# Substitutions in a minibinder against a YgiT-type zinc finger protein

The target was a bacterial YgiT-type zinc finger domain-containing protein, possibly represented here by just one domain.

Target sequence: MSDPCPFCGHQQMDSKQVEYIHRSGEQLMVVTEVPCLECEFCGERYFEAKVLKRIEADFEAIQSGARKPVKTIQAPVEAYSSL

Starting minibinder, 75 residues: SKFHFPMHIYAIIGRVLADITGEDKLPVGENAAPIYAEKAKDPEVREKTLALLKAEGNTEAYEAFKAIADAVLAQ

Backbone model:
């Protein structure tokens, strides 16, 4: 994928592996080492649609019990107004 | 671009667009609106995308893509 950055037009994109947070309703899934392209000038990140579809399918398999995640974490949820 | 939606909204739109166009490598990101605008120029892609987003109950994604598509049609 060598097209210019869709946001700023810069010609150079870096290949990276990043942490991605999949959101579905009130559910979150943390996915590590997700491949993306990052614009070297403006820093915008782009994921291929097929990568995100694979993440969505993994999330659905975990939700249905067909697959177990590597690990789970608990995260507190706060309202700013309660601080 | 003037379109600032949460990343998960762009991801929903991108999935639907990729499914409709067969483009497995369609770039998805928080500033993907120009990519989606280009796809929205094709009336068949535009109308199928809106219909599928609505049928799935993805109201926020539907309205986000509609805003992008309406901007294309206004030019």
């Amino acid at each position: 994928m060598s097209d210019p950055c869709p946001f700023c037009g810069h010609q150079q994109m870096d290949s990276k592996q990043v942490e991605y947070i999949h959101r579905s309703g009130e559910q979150l899934m943390v996915v590590t080492e997700v491949p993306c392209l990052e614009c070297e000038f403006c820093g915008e990140r782009y994921f291929e649609a097929k990568v995100l579809k694979r993440i969505e399918a993994d999330f659905e398999a975990i939700q249905s019990g067909a697959r177990k995640p590597v690990k789970t974490i608990q995260a507190p949820v706060e309202a700013y107004s309660s601080l | 671009s003037k379109f600032h939606f949460p990343m998960h909204i762009y991801a929903i739109i991108g999935r639907v667009l990729a499914d409709i166009t067969g483009e497995d490598k369609l770039p998805v990101g928080e500033n993907a609106a120009p990519i989606y605008a280009e796809k929205a120029k094709d009336p068949e892609v535009r109308e199928k995308t809106l219909a599928l987003l609505k049928a799935e109950g993805n109201t926020e994604a539907y309205e986000a893509f509609k805003a992008i598509a309406d901007a294309v049609l206004a030019q």

The site on the target spanned strand residues Y20, R23 and E44 to E48, a helix bearing A49, L52, K53 and E56, and a loop containing P6 and F7. The binder met it with its first helix, a short strand with flanking loops, and part of its second helix.

All structures and outcomes here were computed, and no binder was made or measured. Each candidate was built from, and compared with, the best design so far, called the incumbent.

## P34E

Binder P34, in the second helix, only grazed target P6. With glutamate in its place, the candidate ranked far worse than the starting design and could not be placed reliably on the target. So faint a contact did not explain the loss; proline may instead have mattered for the binder's local shape.

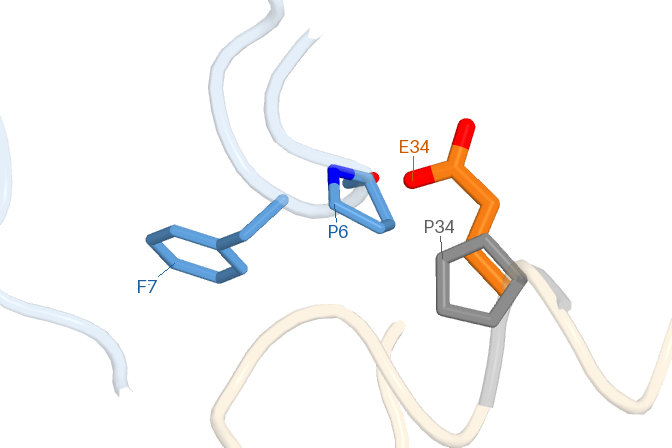
P34E laid onto the earlier pose near target P6 and F7, with the old side chain gray, the new one orange and target residues blue. The close-ups each come from a single predicted structure, whose polar contacts are dashed; only those that persist from model to model count as bonds in the text.

## D19P

Proline replaced D19, a residue of the binder's first helix that formed a salt bridge with target K53. Predicted binding was greatly reduced, and no dependable pose emerged. Besides removing the charge, proline lacks the amide hydrogen used in helical hydrogen bonds, so it may have distorted the helix.

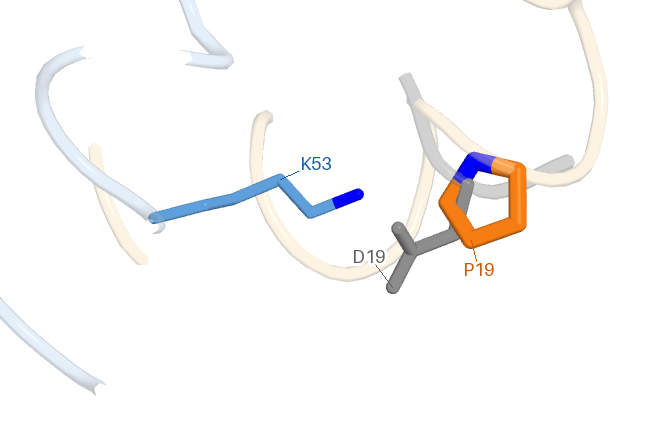
D19P overlaid on the earlier pose, with target K53.

## N31W

In a binder loop, N31 lay against target F7 and E44 and hydrogen-bonded to the latter. Its tryptophan variant underperformed the starting design badly in silico. The binding geometry was uncertain, and the bulky ring may have been hard to accommodate in this version of the binder.

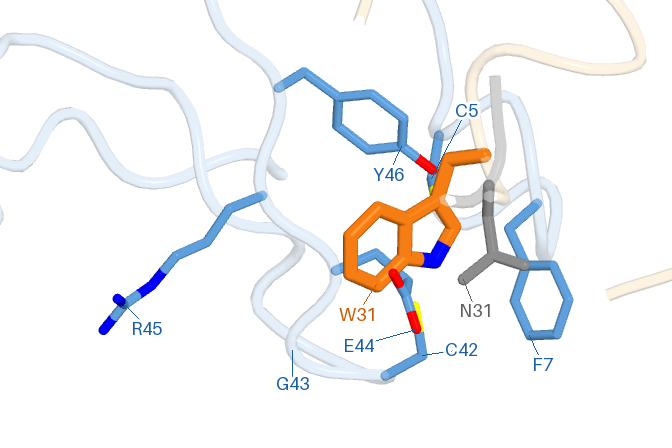
N31W superimposed on the earlier pose, among target residues including F7, C42, E44 and Y46.

## M7E

Binder M7, which rested against target Y20 and F47 from the first helix, was changed to glutamate. The candidate ranked far better and became the incumbent.

E7 made only glancing contact with target Y20, and the binder shifted. Binder A11 now met target L52. Binder D24 lost its backbone-to-backbone hydrogen bonds with target A49 and K50, along with its packing on K50, and settled against the like-charged target E48. These contacts did not readily explain the gain, which may have come from the repositioning as a whole.

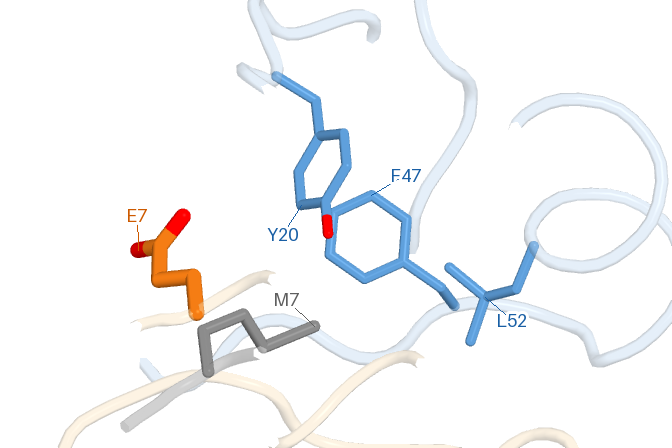
M7E with target Y20, F47 and L52.

## P27F

In the new incumbent, P27 of the binder's strand sat against target E44 and Y46. Substituting phenylalanine sharply reduced predicted binding and left no trustworthy pose. The compact proline ring probably supplied a fit, or a backbone restraint, that an aromatic side chain could not reproduce.

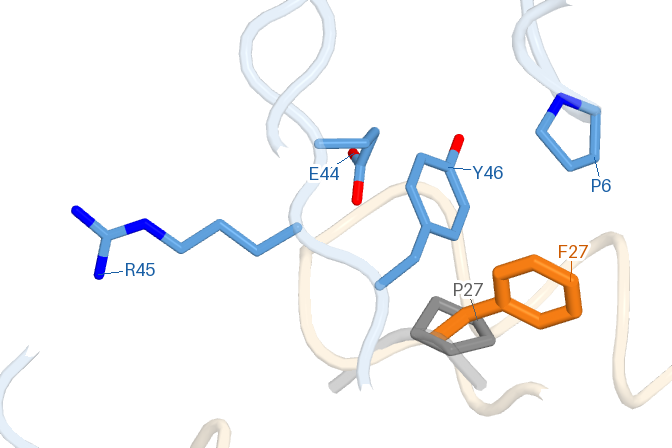
P27F beside target P6, E44, R45 and Y46.

## D19S

Serine took the place of binder D19, the helical salt-bridge partner of target K53. Predicted binding was essentially unchanged, and the incumbent stayed.

S19 had no persistent contact with the target, and binder K25 lost its packing against target D3. The bridge to K53 thus appeared dispensable, which suggested that the earlier proline had done its damage through the backbone.

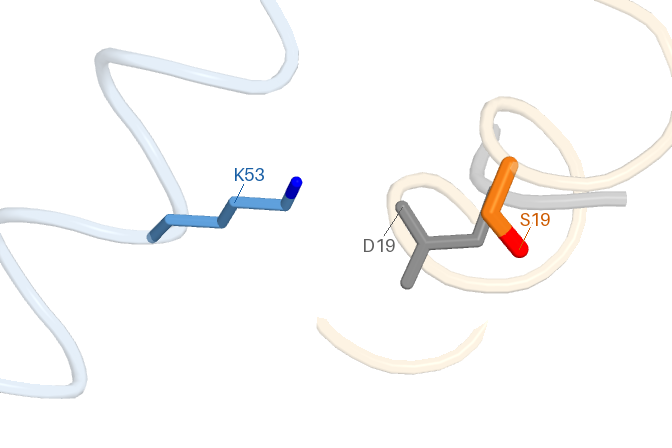
D19S and target K53.

## G29A

Binder G29, in the loop after the strand, hydrogen-bonded through its backbone to target E44. The alanine candidate ranked far worse, with no well-defined complex. Even a methyl group may have been too much here, either because space was tight or because the loop needed backbone angles that favor glycine.

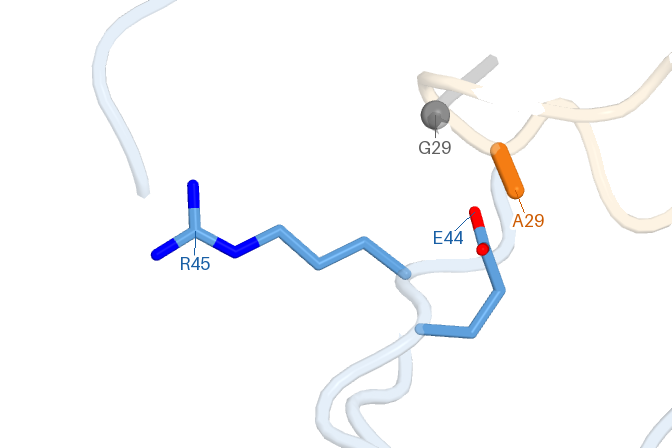
G29A placed on the earlier pose, next to target E44 and R45.

## L26Y

Tyrosine was substituted for binder L26, a strand residue that paired its backbone with target F47 and leaned on target A49 and L52. It underperformed the incumbent in silico by a wide margin.

Y26 kept the backbone hydrogen bond but lost both packing contacts, while binder K25 no longer packed against target D3. The rigid, polar-tipped ring apparently fitted this small nonpolar patch less well than an aliphatic chain.

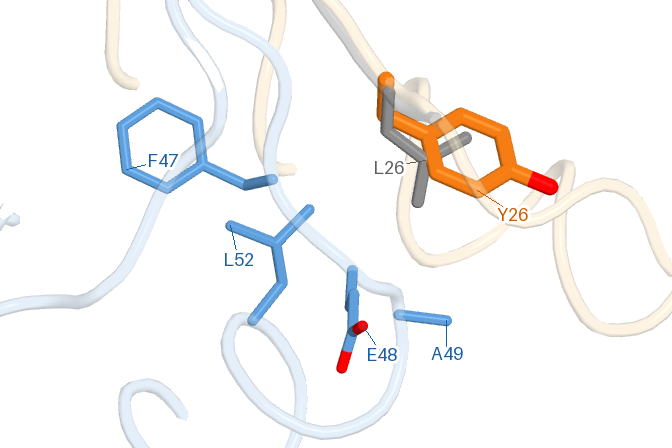
L26Y with target F47, E48, A49 and L52.

## P27W

The binder's strand proline, in contact with target E44 and Y46, was exchanged for tryptophan. Predicted binding fell steeply, and the binder's placement became unreliable. Together with the phenylalanine result, this argued against large aromatics here, without separating the cost of added bulk from that of losing proline.

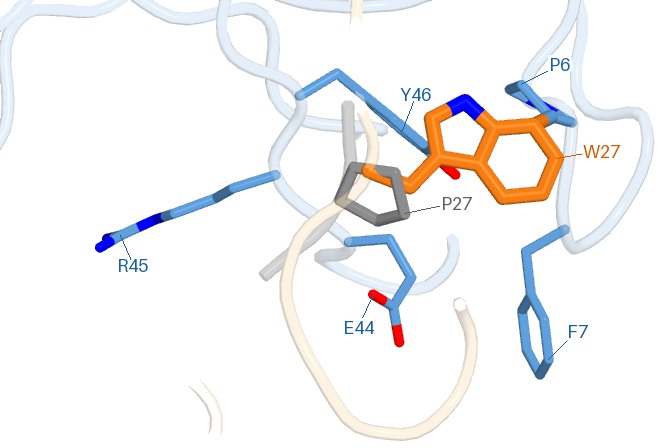
P27W amid target P6, F7, E44, R45 and Y46.

## G29R

Arginine replaced the binder's loop glycine, whose backbone bonded to target E44. The candidate ranked far below the incumbent and yielded no credible pose. A positive charge might seem suited to a neighboring glutamate, but, as with alanine, the loss of glycine probably mattered more.

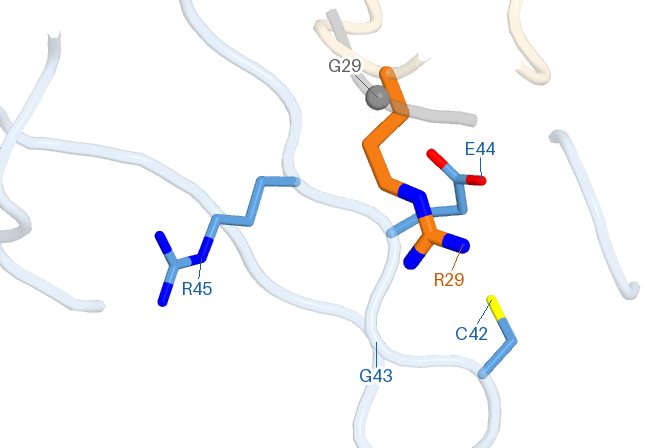
G29R near target C42, G43, E44 and R45.

## E7Y

Binder E7, in the first helix, only brushed target Y20. Changing it to tyrosine greatly reduced predicted binding. No stacking with the target's aromatics could be established, since the pose was unresolved. Glutamate evidently contributed more than its slight contact suggested.

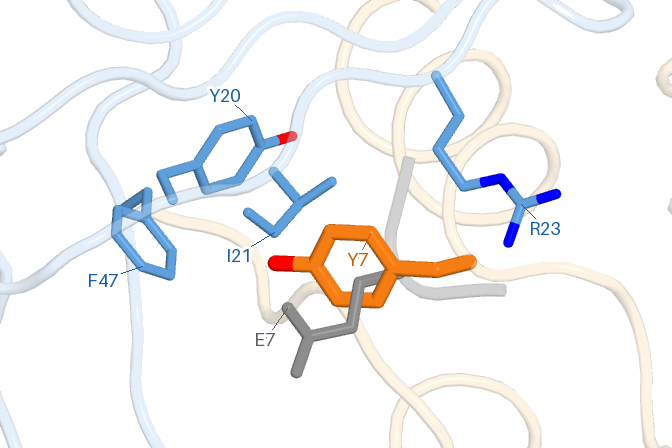
E7Y alongside target Y20, I21, R23 and F47.

## E7R

Arginine reversed the charge of the same binder glutamate at the edge of target Y20. In silico, the candidate heavily underperformed and had no reliable placement. Methionine, tyrosine and arginine had all ranked well below glutamate, consistent with a preference for negative charge at this position.

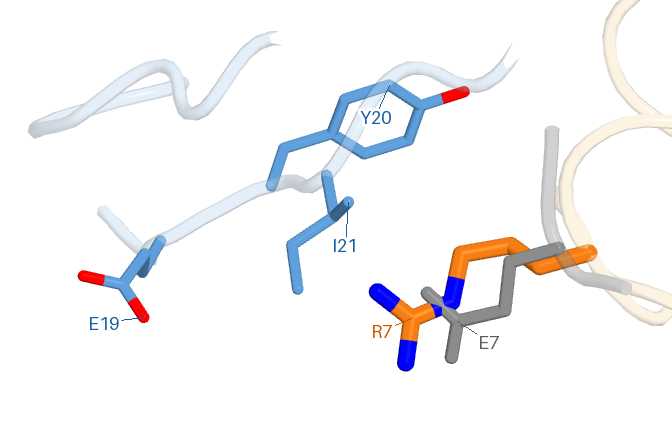
E7R with target E19, Y20 and I21.

## D24E

Binder loop residue D24 lay against target E48, despite their like charges, and hydrogen-bonded to the backbone of target A49. Lengthening it to glutamate left the ranking about the same, so the substitution was not carried forward.

E24 merely skimmed target F47 and E48. Relief of repulsion may have offset the lost hydrogen bond, or neither interaction counted for much.

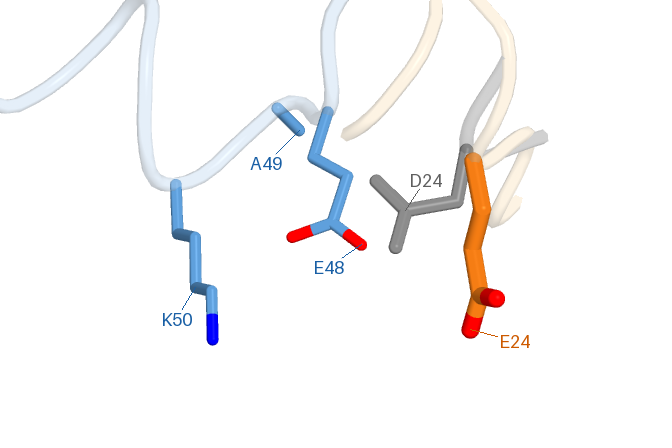
D24E beside target E48, A49 and K50.

## N31D

Aspartate was placed at binder N31, which touched target F7 and hydrogen-bonded to target E44 through both backbone and side chain. Predicted binding was much reduced, and the complex could not be modelled with confidence. Swapping the amide for a similarly sized carboxylate removed a hydrogen-bond donor and probably introduced repulsion with E44.

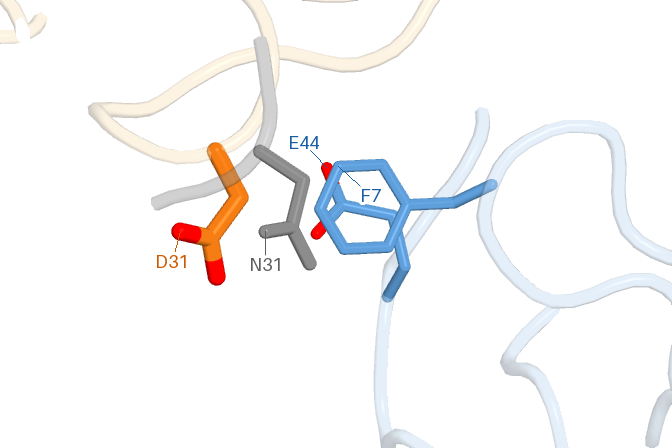
N31D with target F7 and E44.

## L26M

Methionine replaced L26 in the binder's strand, where leucine bonded to the backbone of target F47 and contacted target A49 and L52. This candidate outperformed the incumbent in silico and succeeded it, carrying M7E+L26M.

M26 retained the backbone bond and the L52 contact, though not the one with A49. Binder E7 and H8 gained packing against target Y20, as did binder R15 against target L52. Meanwhile binder A11 left L52, and binder D24 drew away from target E48. The flexible, unbranched side chain may have let the helix settle more favorably while easing a repulsion.

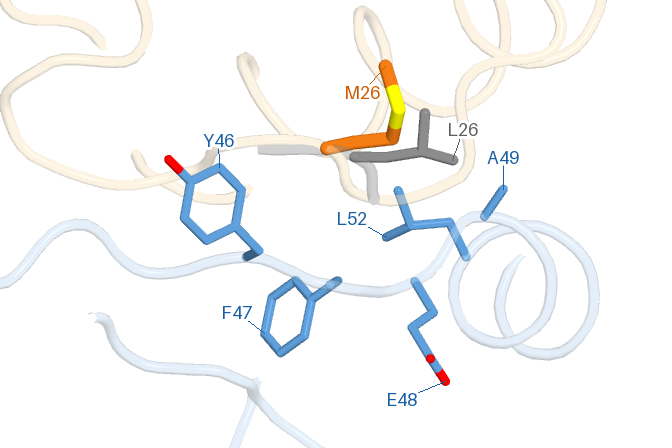
L26M among target Y46, F47, E48, A49 and L52.

## N31K

In the M7E+L26M incumbent, binder N31 still touched target F7 and hydrogen-bonded to target E44. Lysine there made no appreciable difference to predicted binding and was not retained.

K31 lay against both residues and kept the backbone bond to E44, while binder V28 gained a backbone bond to that glutamate. These contacts may have compensated for the missing asparagine hydrogen bond; no salt bridge appeared.

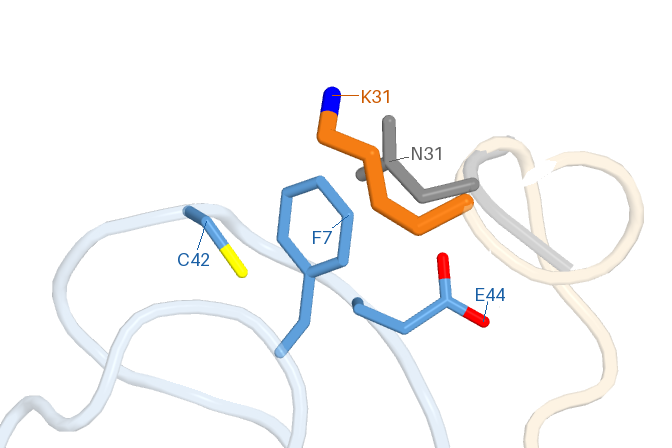
N31K near target F7, C42 and E44.

## K25F

From the binder's strand, K25 reached across target D3, P6, M13, L37 and Y46, forming a salt bridge with D3. The phenylalanine candidate ranked far worse.

F25 touched target L37, Y46 and E48 but gave up D3, P6 and M13. Binder E7 and H8 also lost their packing on target Y20, and binder R15 on target E56, although binder A11, V28 and P34 gained contacts. Lysine probably suited this surface because it combined a long nonpolar stem with a charged tip.

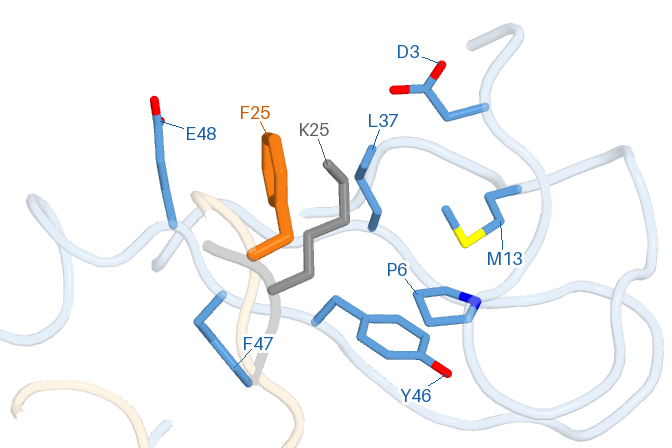
K25F with target residues including D3, P6, M13, L37 and Y46.

## G29H

Histidine was introduced at binder G29, the loop residue whose backbone bonded to target E44. Predicted binding dropped markedly, and no convincing pose was found. Small, long and aromatic replacements had now fared alike, strengthening the inference that this loop depended on glycine.

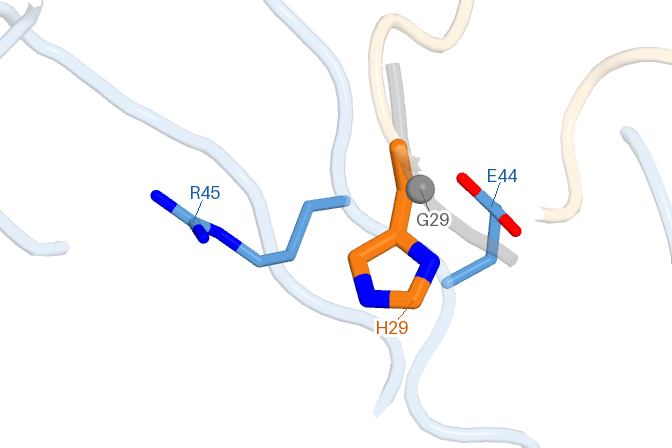
G29H laid over the earlier pose, with target E44 and R45.

## N31W on the M7E+L26M background

Tryptophan again replaced binder N31, the loop partner of target F7 and E44. The candidate ranked about level with the incumbent, which was kept.

W31 rested against target F7, C42 and E44 and preserved the backbone bond to E44, to which binder V28 also gained a backbone bond. The same substitution had been very costly in the starting design. The shifted pose may have made room for the ring, although this comparison could not assign the tolerance to either M7E or L26M alone.

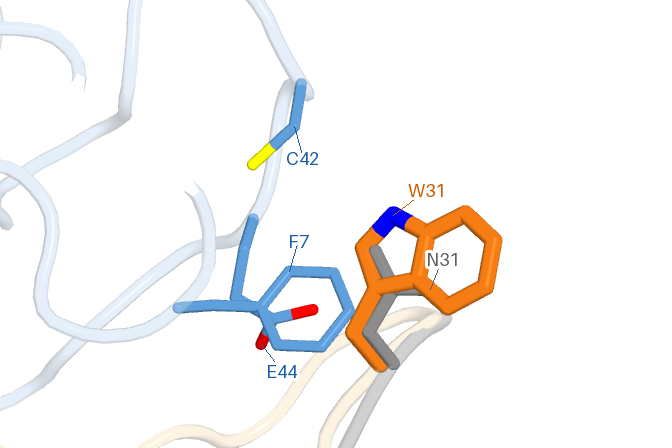
N31W beside target F7, C42 and E44.

## The final design and what the target favored

The best design overall was M7E+L26M, which ranked far better than the start and had a confidently predicted interface.

Final sequence: SKFHFPEHIYAIIGRVLADITGEDKMPVGENAAPIYAEKAKDPEVREKTLALLKAEGNTEAYEAFKAIADAVLAQ

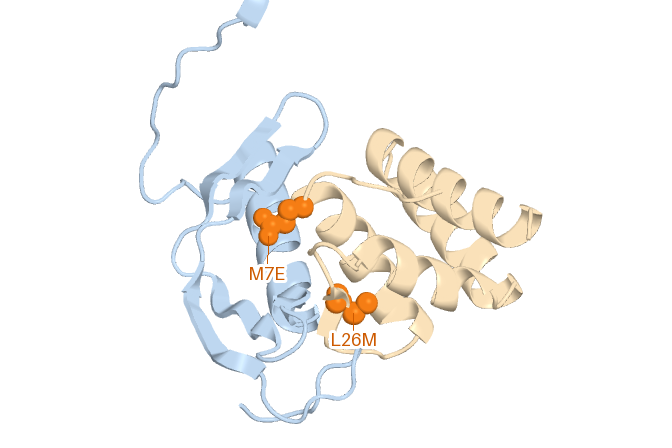
The whole final complex, with the target pale blue, the binder pale orange and side chains that differ from the start as orange spheres.

The predictions favored a binder that paired its backbone with the target's strand. Binder M26 and V28 bonded to target F47 and R45, respectively, and the backbone of binder G29 to N31 engaged target E44. Along this stretch, the preferred binder residues were lysine at 25, spanning a nonpolar surface to reach target D3; an aliphatic chain at 26 against target L52, with methionine ahead of leucine; proline at 27; and glycine at 29.

On the binder's first helix, the predictions favored glutamate at 7, which in the final model touched target Y20 and formed a salt bridge with target R45. Binder H8, A11 and I12 covered the patch of target Y20, H22 and R23, and binder R15 bridged to target E56, but these positions were never varied.

Predicted binding tolerated serine at binder position 19, glutamate at 24 and, in the final background, lysine or tryptophan at 31. The changes to avoid, on the computed evidence, were aromatics at 25 to 27, any replacement of G29, methionine, tyrosine or arginine at 7, proline at 19, aspartate at 31 and glutamate at 34.